Designing a minibinder for a Sphingobium replication-associated protein

The target is the replication-associated protein ORF2/G2P domain-containing protein from Sphingobium, possibly just one domain of it.

Target sequence: MRTNQDRISYRQSVLSFVNLQRFSFPFAVTLTLKQGIAGVGGFAGRYQKIDMYEARKNFRHFMNLLNRQVYGKATARYGKRINVLPVIEGGNGVRVHYHLILDCPRPELELEYPAMIRDCWSRTPWGYNEIHIQSLCDEGWVSYISKLQSKVVYDESFDWENSHLS

Starting binder sequence: DEEEDEEDFKELIRDIRPPMKFFLRQAKKSDNPEAVEKLFFAVVKEMVKNFMDEHPDNEEIRKILIKIVRKLLNEFKREVKKIEKKKQ

The predicted pose of the binder on its target:
Amino acid sequence: MRTNQDRISYRQSVLSFVNLQRFSFPFAVTLTLKQGIAGVGGFAGRYQKIDMYEARKNFRHFMNLLNRQVYGKATARYGKRINVLPVIEGGNGVRVHYHLILDCPRPELELEYPAMIRDCWSRTPWGYNEIHIQSLCDEGWVSYISKLQSKVVYDESFDWENSHLS
Amino acid sequence: DEEEDEEDFKELIRDIRPPMKFFLRQAKKSDNPEAVEKLFFAVVKEMVKNFMDEHPDNEEIRKILIKIVRKLLNEFKREVKKIEKKKQ
């Protein structure tokens, strides 16, 4: 049996970890995925539906595009990557989507960043045009982080393979 | 339904591996690897709690899950101790 001192809520543990990471200018981002696309062969009988493997692959491609735009050659040369904590959810009649905490590491890009995000997502095979982008520089930060942690049965919703926190 | 429970169990064990890899990388980079360990344990605890809530009546699989998870957590703890010794 655990004492009150031993009880650190899951949300508080995650918030403490996130607060230790350096976020210059964080955004809340919702990216939706197409439910299906024409498969190889493109004929009437070939239709590929989204699954979690394809979703994670698509998100990785999105982040590669965005990192390239923000850091250019430094991504390849020095391994510089944007801080991101992605959560994937949806399926069973609900469109598959990502909720992210996404840093804008260069303040001079703040005004352009939403357009860069939309452009990079639209260039992925599974990117759908429903996108929501919101700055987290106000009191919404803690509430948003807590909401991300109230997800489904096991932590499939976190895309840990595509997470980067420097 | 024992067959369904076993498949969900196998899926849970598989799904612990990505966060384990992520948090080991974070522990190597961190000034406080023990804090990273606590967070990984919190993530796994949440995953286990969700499984237990979805399978409240299968005591046999719950016992097996606790044993396997304890082994995984002990291995993670051993890796963190190695990281802490290298930073001394």

All structures and binding changes described here are computational predictions, not measurements.

Problem: True or false: Asp15→Ala with Phe22→Glu, both in binder helix 1, strengthens predicted binding.

Solution: False; predicted binding gets weaker, so the starting design remains the parent, the best design so far. Asp15 has no steady partner, but Phe22 rests against target Trp160, Ser163 and Leu165. The variant cannot be placed reliably, plausibly because a charged carboxylate suits this largely nonpolar patch poorly.

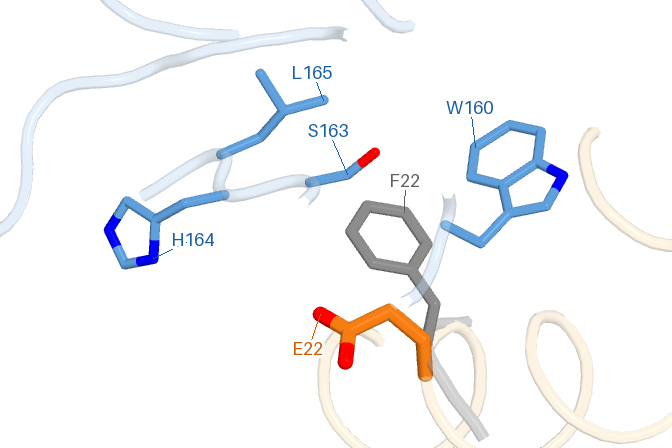
Phe22→Glu laid onto the parent's pose near target Trp160, Ser163, His164 and Leu165, with the old side chain gray, the new one orange and target residues blue. Throughout, dashed lines are the polar contacts of just the one model drawn; a bond that most other predictions lack is treated as absent in the text.

Problem: Is Lys49→Asp with Asn50→Asp, in binder helix 2, expected to enhance or reduce affinity?

Solution: It is expected to enhance it, and this variant becomes the parent. Neither old residue engages the target steadily. Both aspartates now touch target Arg2, and Asp50 forms salt bridges with Arg2 and Arg7, suggesting that complementary charge helps. Elsewhere, binder Asp15 gains a salt bridge to target Arg56, and binder Phe22 reaches target Phe17.

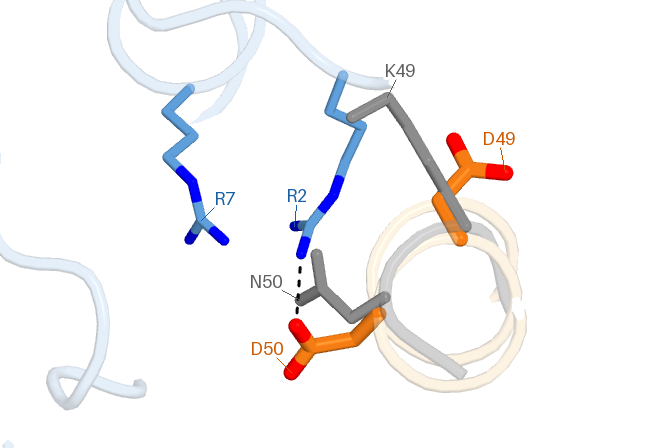
Asn50→Asp and Lys49→Asp near target Arg2 and Arg7, with the old binder laid onto the new pose.

Problem: If we swap in Phe23→Leu in helix 1 and Glu46→Val in helix 2, does the modelled binder hold on any differently?

Solution: Yes, its predicted hold is far weaker, and the parent stays. In the parent, Phe23 lies against target Trp160, while Glu46 touches target Tyr10 and pairs with Arg2 and Arg7. The variant has no dependable pose; losing the ring, the salt bridges or both could be responsible.

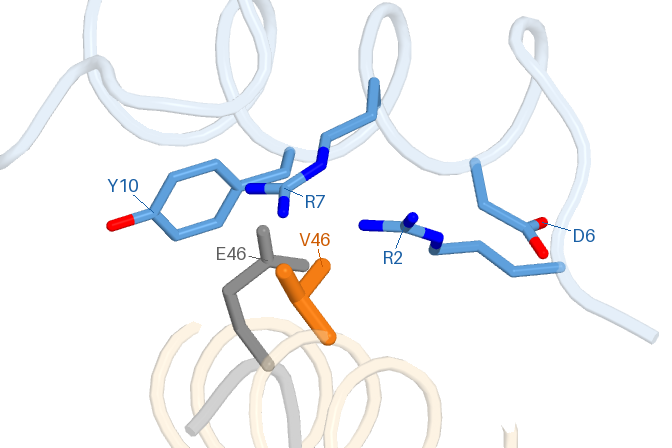
Glu46→Val beside target Arg2, Asp6, Arg7 and Tyr10.

Problem: Does Phe22→Ile alone compromise predicted recognition of the target?

Solution: Yes, predicted recognition suffers badly, so Phe22 stays. Its ring spans target Phe17, Trp160, Ser163 and Leu165, whereas isoleucine yields no convincing complex. Both side chains are hydrophobic, so the site probably needs the reach or flat shape of the ring as well.

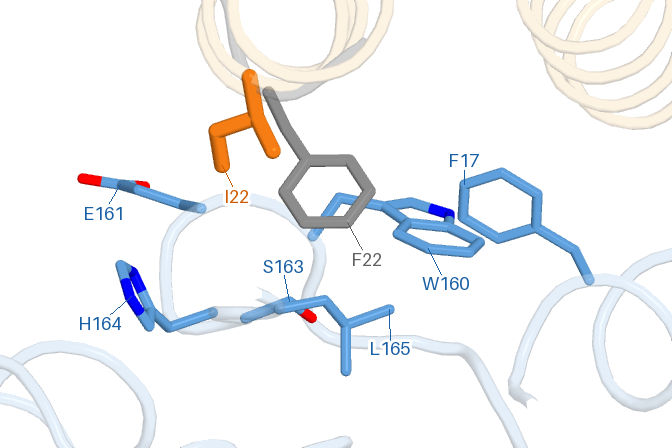
Phe22→Ile laid onto the parent's pose among target Phe17, Trp160, Ser163 and Leu165.

Problem: Should the combination of Pro19→Gln in helix 1 with Leu39→Thr, Asp49→Glu and Asp50→Glu in helix 2 be avoided?

Solution: Yes, predicted binding drops sharply, and the variant is discarded. In the parent, Pro19 meets target Trp160, Leu39 covers target Ser13, Val14 and Phe17, and the aspartates engage the target's arginines. The variant's placement is uncertain. Making hydrophobic contacts polar may be costly, though the longer acids could also contribute.

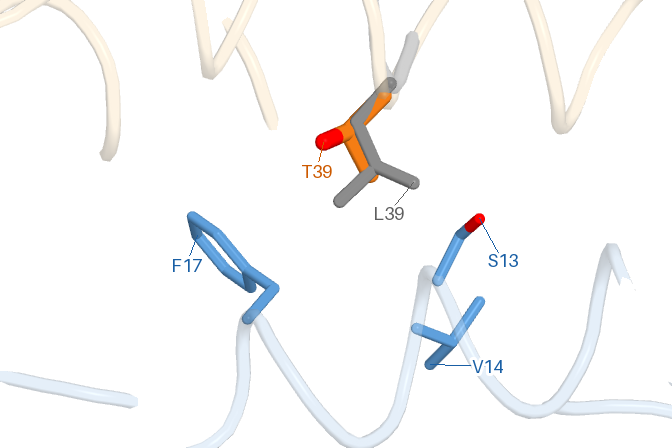
Leu39→Thr laid onto the parent's pose by target Ser13, Val14 and Phe17.

Problem: Is Phe22→Leu with Phe23→Asp predicted to improve on the parent?

Solution: No, it is a large predicted step backward and is not kept. Both helix 1 rings contact target Trp160 in the parent, and without them no reliable pose emerges. Leucine offers less surface, and aspartate probably pays to shed water beside the tryptophan, but their effects cannot be separated.

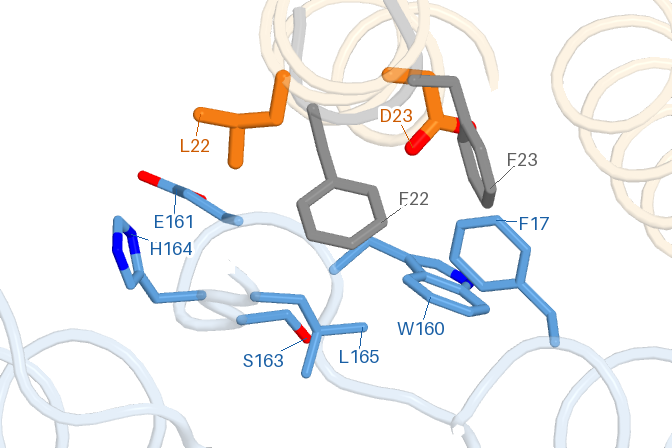
Phe22→Leu and Phe23→Asp laid onto the parent's pose near target Phe17, Trp160 and Leu165.

Problem: True or false: Gln26→Ile in helix 1, with Asp49→Ile, Asp50→Glu and Asp53→Gln in helix 2, strengthens predicted binding.

Solution: False; computed binding is much weaker, and the parent stands. Binder Gln26 touches target Phe17 and hydrogen-bonds to target Arg22 and the Leu165 backbone, bonds that an isoleucine side chain cannot make. The other replacements reduce the negative charge facing target Arg2, the salt-bridge partner of Asp53. Either loss might explain why the variant finds no clear position.

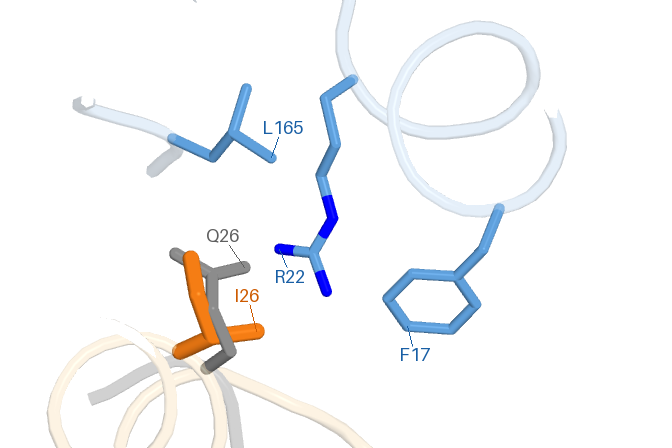
Gln26→Ile beside target Phe17, Arg22 and Leu165.

Problem: Is Asp49→Asn expected to enhance or reduce affinity?

Solution: It is expected to do neither, and Asp49 stays. The similarly sized amide still touches target Arg2, so this particular charge seems dispensable. The contacts from binder Asp15 to target Arg56 and binder Phe22 to target Phe17 disappear at no evident cost.

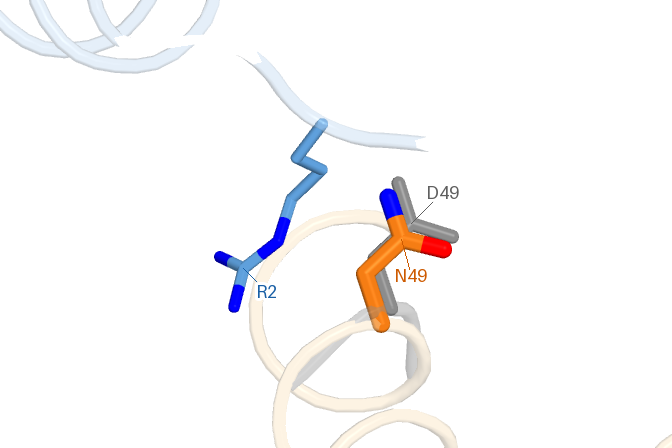
Asp49→Asn next to target Arg2.

Problem: If we swap in Pro18→Asn and Phe22→Val in helix 1, plus Glu46→Ile and Asp49→Trp in helix 2, does the predicted hold change?

Solution: Yes, the binder is predicted to lose much of its hold, so nothing carries forward. Pro18 lies against target Glu161 in the parent, but the variant's contacts cannot be trusted. It lacks both the Phe22 ring and the Glu46 charge, and the earlier isoleucine result makes position 22 a likely contributor.

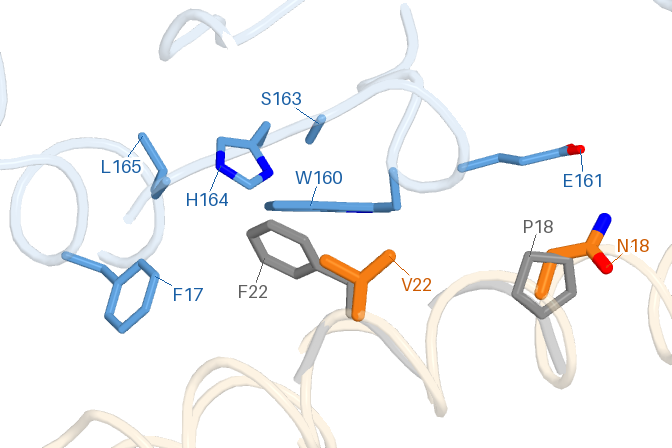
Phe22→Val and Pro18→Asn laid onto the parent's pose near target Phe17, Trp160, Glu161 and Leu165.

Problem: Does Lys29→Ser in helix 1 with Val43→Trp in helix 2 compromise predicted recognition?

Solution: Yes, modelled recognition worsens, and the parent is retained. Ser29 loses the lysine's hydrogen bond to the target Leu165 backbone and its contact with Ser166. Trp43 meets target Tyr10 and Trp160 as valine does, while binder Arg14 and Ala42 gain contacts with target Tyr53 and Tyr10, respectively, and binder Phe22 leaves target Phe17. The cost may come from the added bulk or the missing lysine.

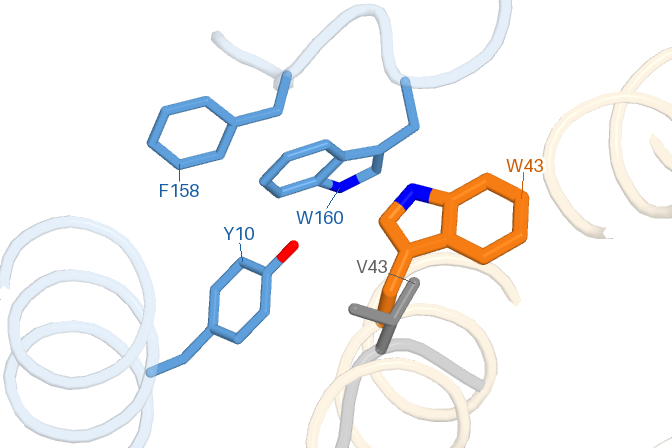
Val43→Trp among target Tyr10, Phe158 and Trp160.

Problem: Should Glu46→Gln be avoided?

Solution: Not necessarily; it is predicted to be about neutral, though the parent stays. Glutamine keeps the contact with target Tyr10 but gives up the salt bridges to Arg2 and Arg7, and the contacts from Asp15 and Phe22 to target Arg56 and Phe17 lapse again. Position 46 apparently needs no charge, perhaps because binder Asp50 pairs with the same arginines.

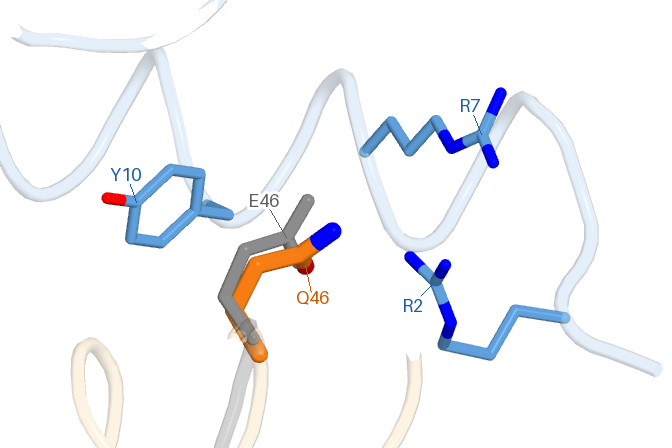
Glu46→Gln beside target Arg2, Arg7 and Tyr10.

Problem: Is Pro18→His with Val43→Tyr predicted to improve on the parent?

Solution: No, it is predicted to be far worse and is dropped. Compact residues against target Glu161 (Pro18) and target Tyr10 and Trp160 (Val43) give way to larger ones, leaving no credible pose. Crowding at 43 would fit the tryptophan variant too, although neither variant tests that position alone.

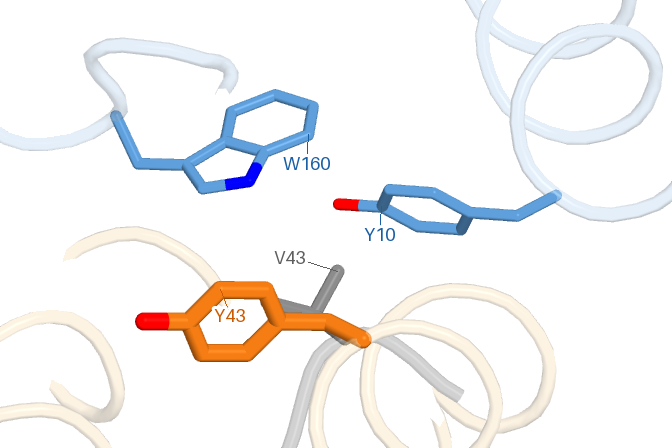
Val43→Tyr near target Tyr10 and Trp160.

Problem: If we swap in Ala42→Gly in helix 2, does the modelled binder hold on any differently?

Solution: Not really; predicted binding is much as before, and Ala42 stays. Either residue only grazes target Tyr10, so the methyl group seems to add little. Binder Pro18 gains contact with target Trp160, while Asp15 and Phe22 let go of target Arg56 and Phe17.

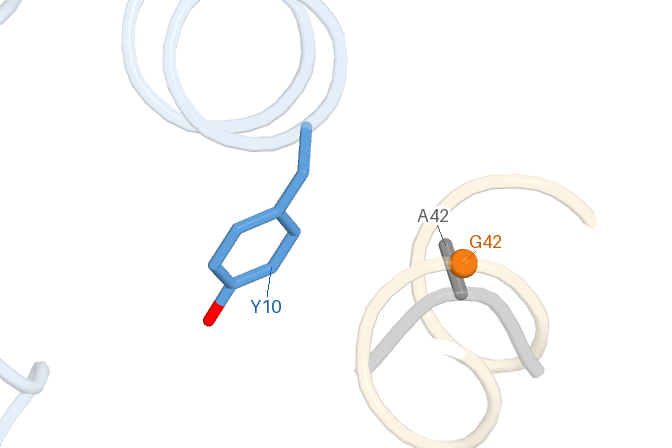
Ala42→Gly next to target Tyr10.

Problem: Does Asp15→Gln with Glu46→His compromise predicted recognition?

Solution: No, predicted recognition improves, and this variant becomes the parent. His46 stays against target Tyr10 and trades the glutamate's salt bridges for a hydrogen bond to Arg2. Gln15 only brushes target Arg56, whose salt bridge passes to binder Glu11, and binder Phe22 leaves target Phe17. A ring may suit the tyrosine, but these contacts do not clearly explain the gain.

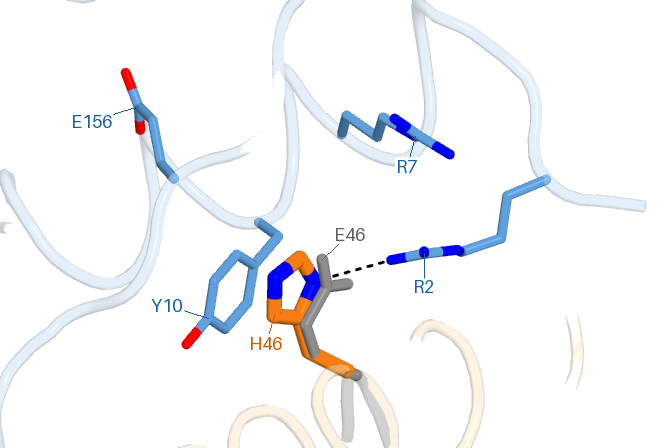
Glu46→His among target Arg2, Arg7, Tyr10 and Glu156.

Problem: Should Ala42→Ser be avoided?

Solution: Not necessarily; computed binding is about the same, and the parent is unchanged. Serine skims target Tyr10 just as alanine does, and its hydroxyl finds no target partner. Together with the glycine result, this suggests an edge position that accepts various small residues.

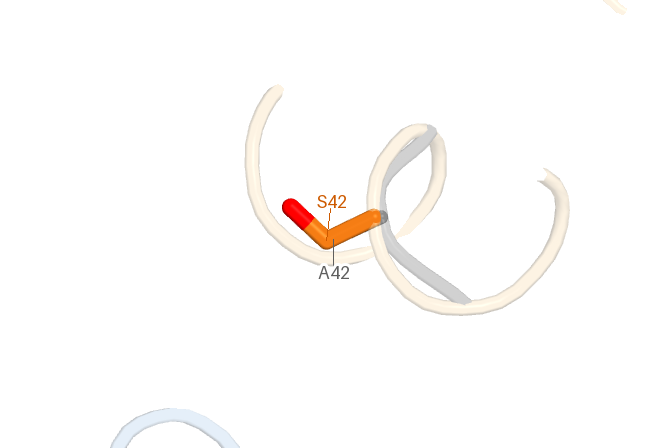
Ala42→Ser, with no target residue close enough to be drawn.

Problem: Is Pro19→Ala predicted to improve on the parent?

Solution: Yes, it is a predicted improvement and carries forward. Both residues sit against target Trp160, so no new contact accounts for the gain. Proline lacks a backbone amide hydrogen and constrains the chain, and alanine may let helix 1 settle better while keeping a small nonpolar group at the tryptophan.

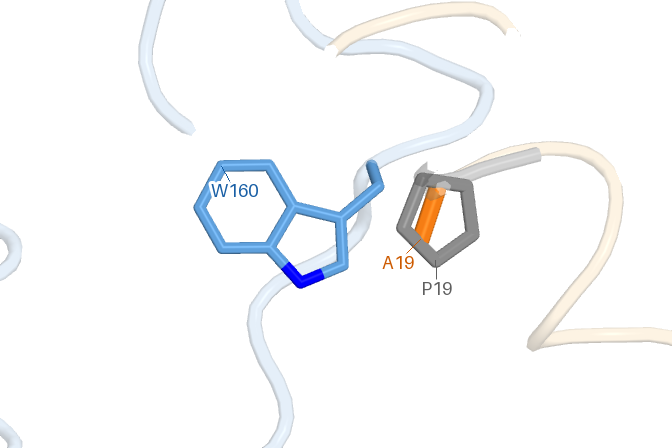
Pro19→Ala beside target Trp160.

Problem: True or false: Glu4→Gln, Glu11→Gln, Pro18→Gly and Lys29→Ile, all in helix 1, together strengthen predicted binding.

Solution: True, predicted binding improves, giving a new parent. Position 4 has no steady target contact either way. Position 11 exchanges its salt bridge with target Arg56 for packing against Tyr53. Gly18 only grazes target Trp160 and the proline's former partner Glu161, while Ile29 gives up target Leu165 and Ser166 for a faint touch on Arg22. Binder Arg14 gains a salt bridge to target Glu161, although it also nears the like-charged Arg60. Removing the proline may make room for that bridge, but no single replacement can be credited.

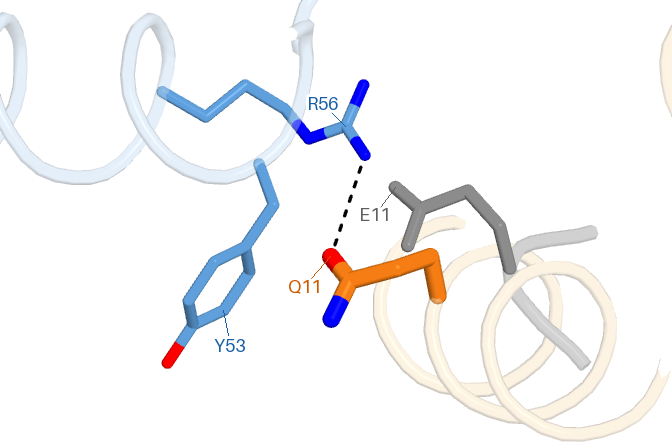
Glu11→Gln near target Tyr53 and Arg56.

Problem: Is Val43→Thr in helix 2 with Ile64→Lys in helix 3 expected to enhance or reduce affinity?

Solution: It is expected to do neither, so the parent stays. Threonine, close to valine in shape, keeps the contacts with target Tyr10 and Trp160 and adds a hydrogen bond to Tyr10, which may only repay the cost of burying a hydroxyl. Position 64 has no steady target partner before or after. Binder His46 gains packing against target Arg2, while binder Asp53 loses its salt bridge there.

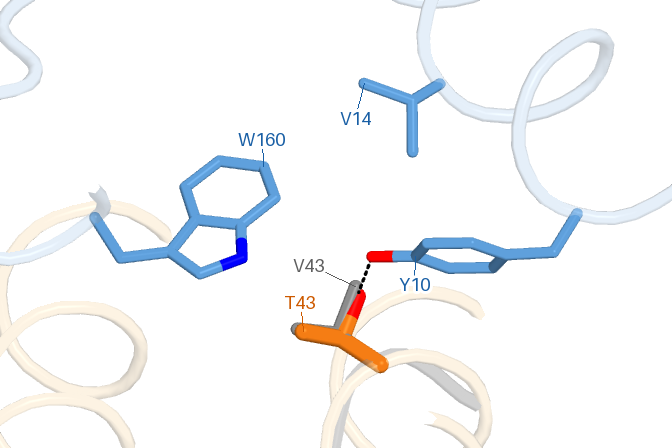
Val43→Thr among target Tyr10, Val14 and Trp160.

The best design overall carries Glu4→Gln, Glu11→Gln, Asp15→Gln, Pro18→Gly, Pro19→Ala, Lys29→Ile, Glu46→His, Lys49→Asp and Asn50→Asp. It is predicted to bind far better than the starting design, with a confidently modelled interface.

Final binder sequence: DEEQDEEDFKQLIRQIRGAMKFFLRQAKISDNPEAVEKLFFAVVKHMVDDFMDEHPDNEEIRKILIKIVRKLLNEFKREVKKIEKKKQ

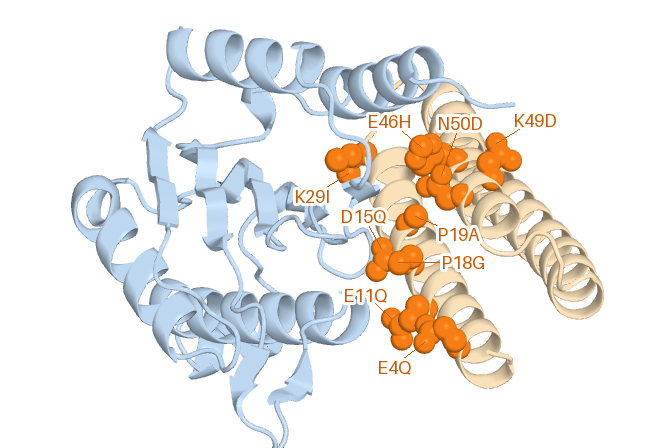
The whole final complex, with the target pale blue, the binder pale orange and side chains that differ from the start as orange spheres.

The predictions favor a binder that surrounds target Trp160 with nonpolar side chains, here Ala19, Phe22, Phe23, Val43 and Met47. The evidence is clearest for phenylalanine at 22, where even isoleucine fares badly, and for alanine over proline at 19. Phe23 also looks worth keeping, though it is only ever replaced alongside another residue. Binder Val36 and Leu39 extend the hydrophobic surface over target Phe17. At its edges, binder Gln26 hydrogen-bonds to target Arg22 and the Leu165 backbone, and binder Gln15 to target Asp159 and the Trp160 backbone.

They also favor acidic residues facing target Arg2 and Arg7, with binder Asp50 and Asp53 supplying the salt bridges. Position 49 tolerates asparagine, position 46 accepts glutamate, glutamine or histidine against target Tyr10, and position 42 accepts alanine, glycine or serine. Judging from combined replacements, the choices to avoid are large aromatics at 43, valine or isoleucine at 46, polar residues at 19 and 39, and loss of the amide at 26.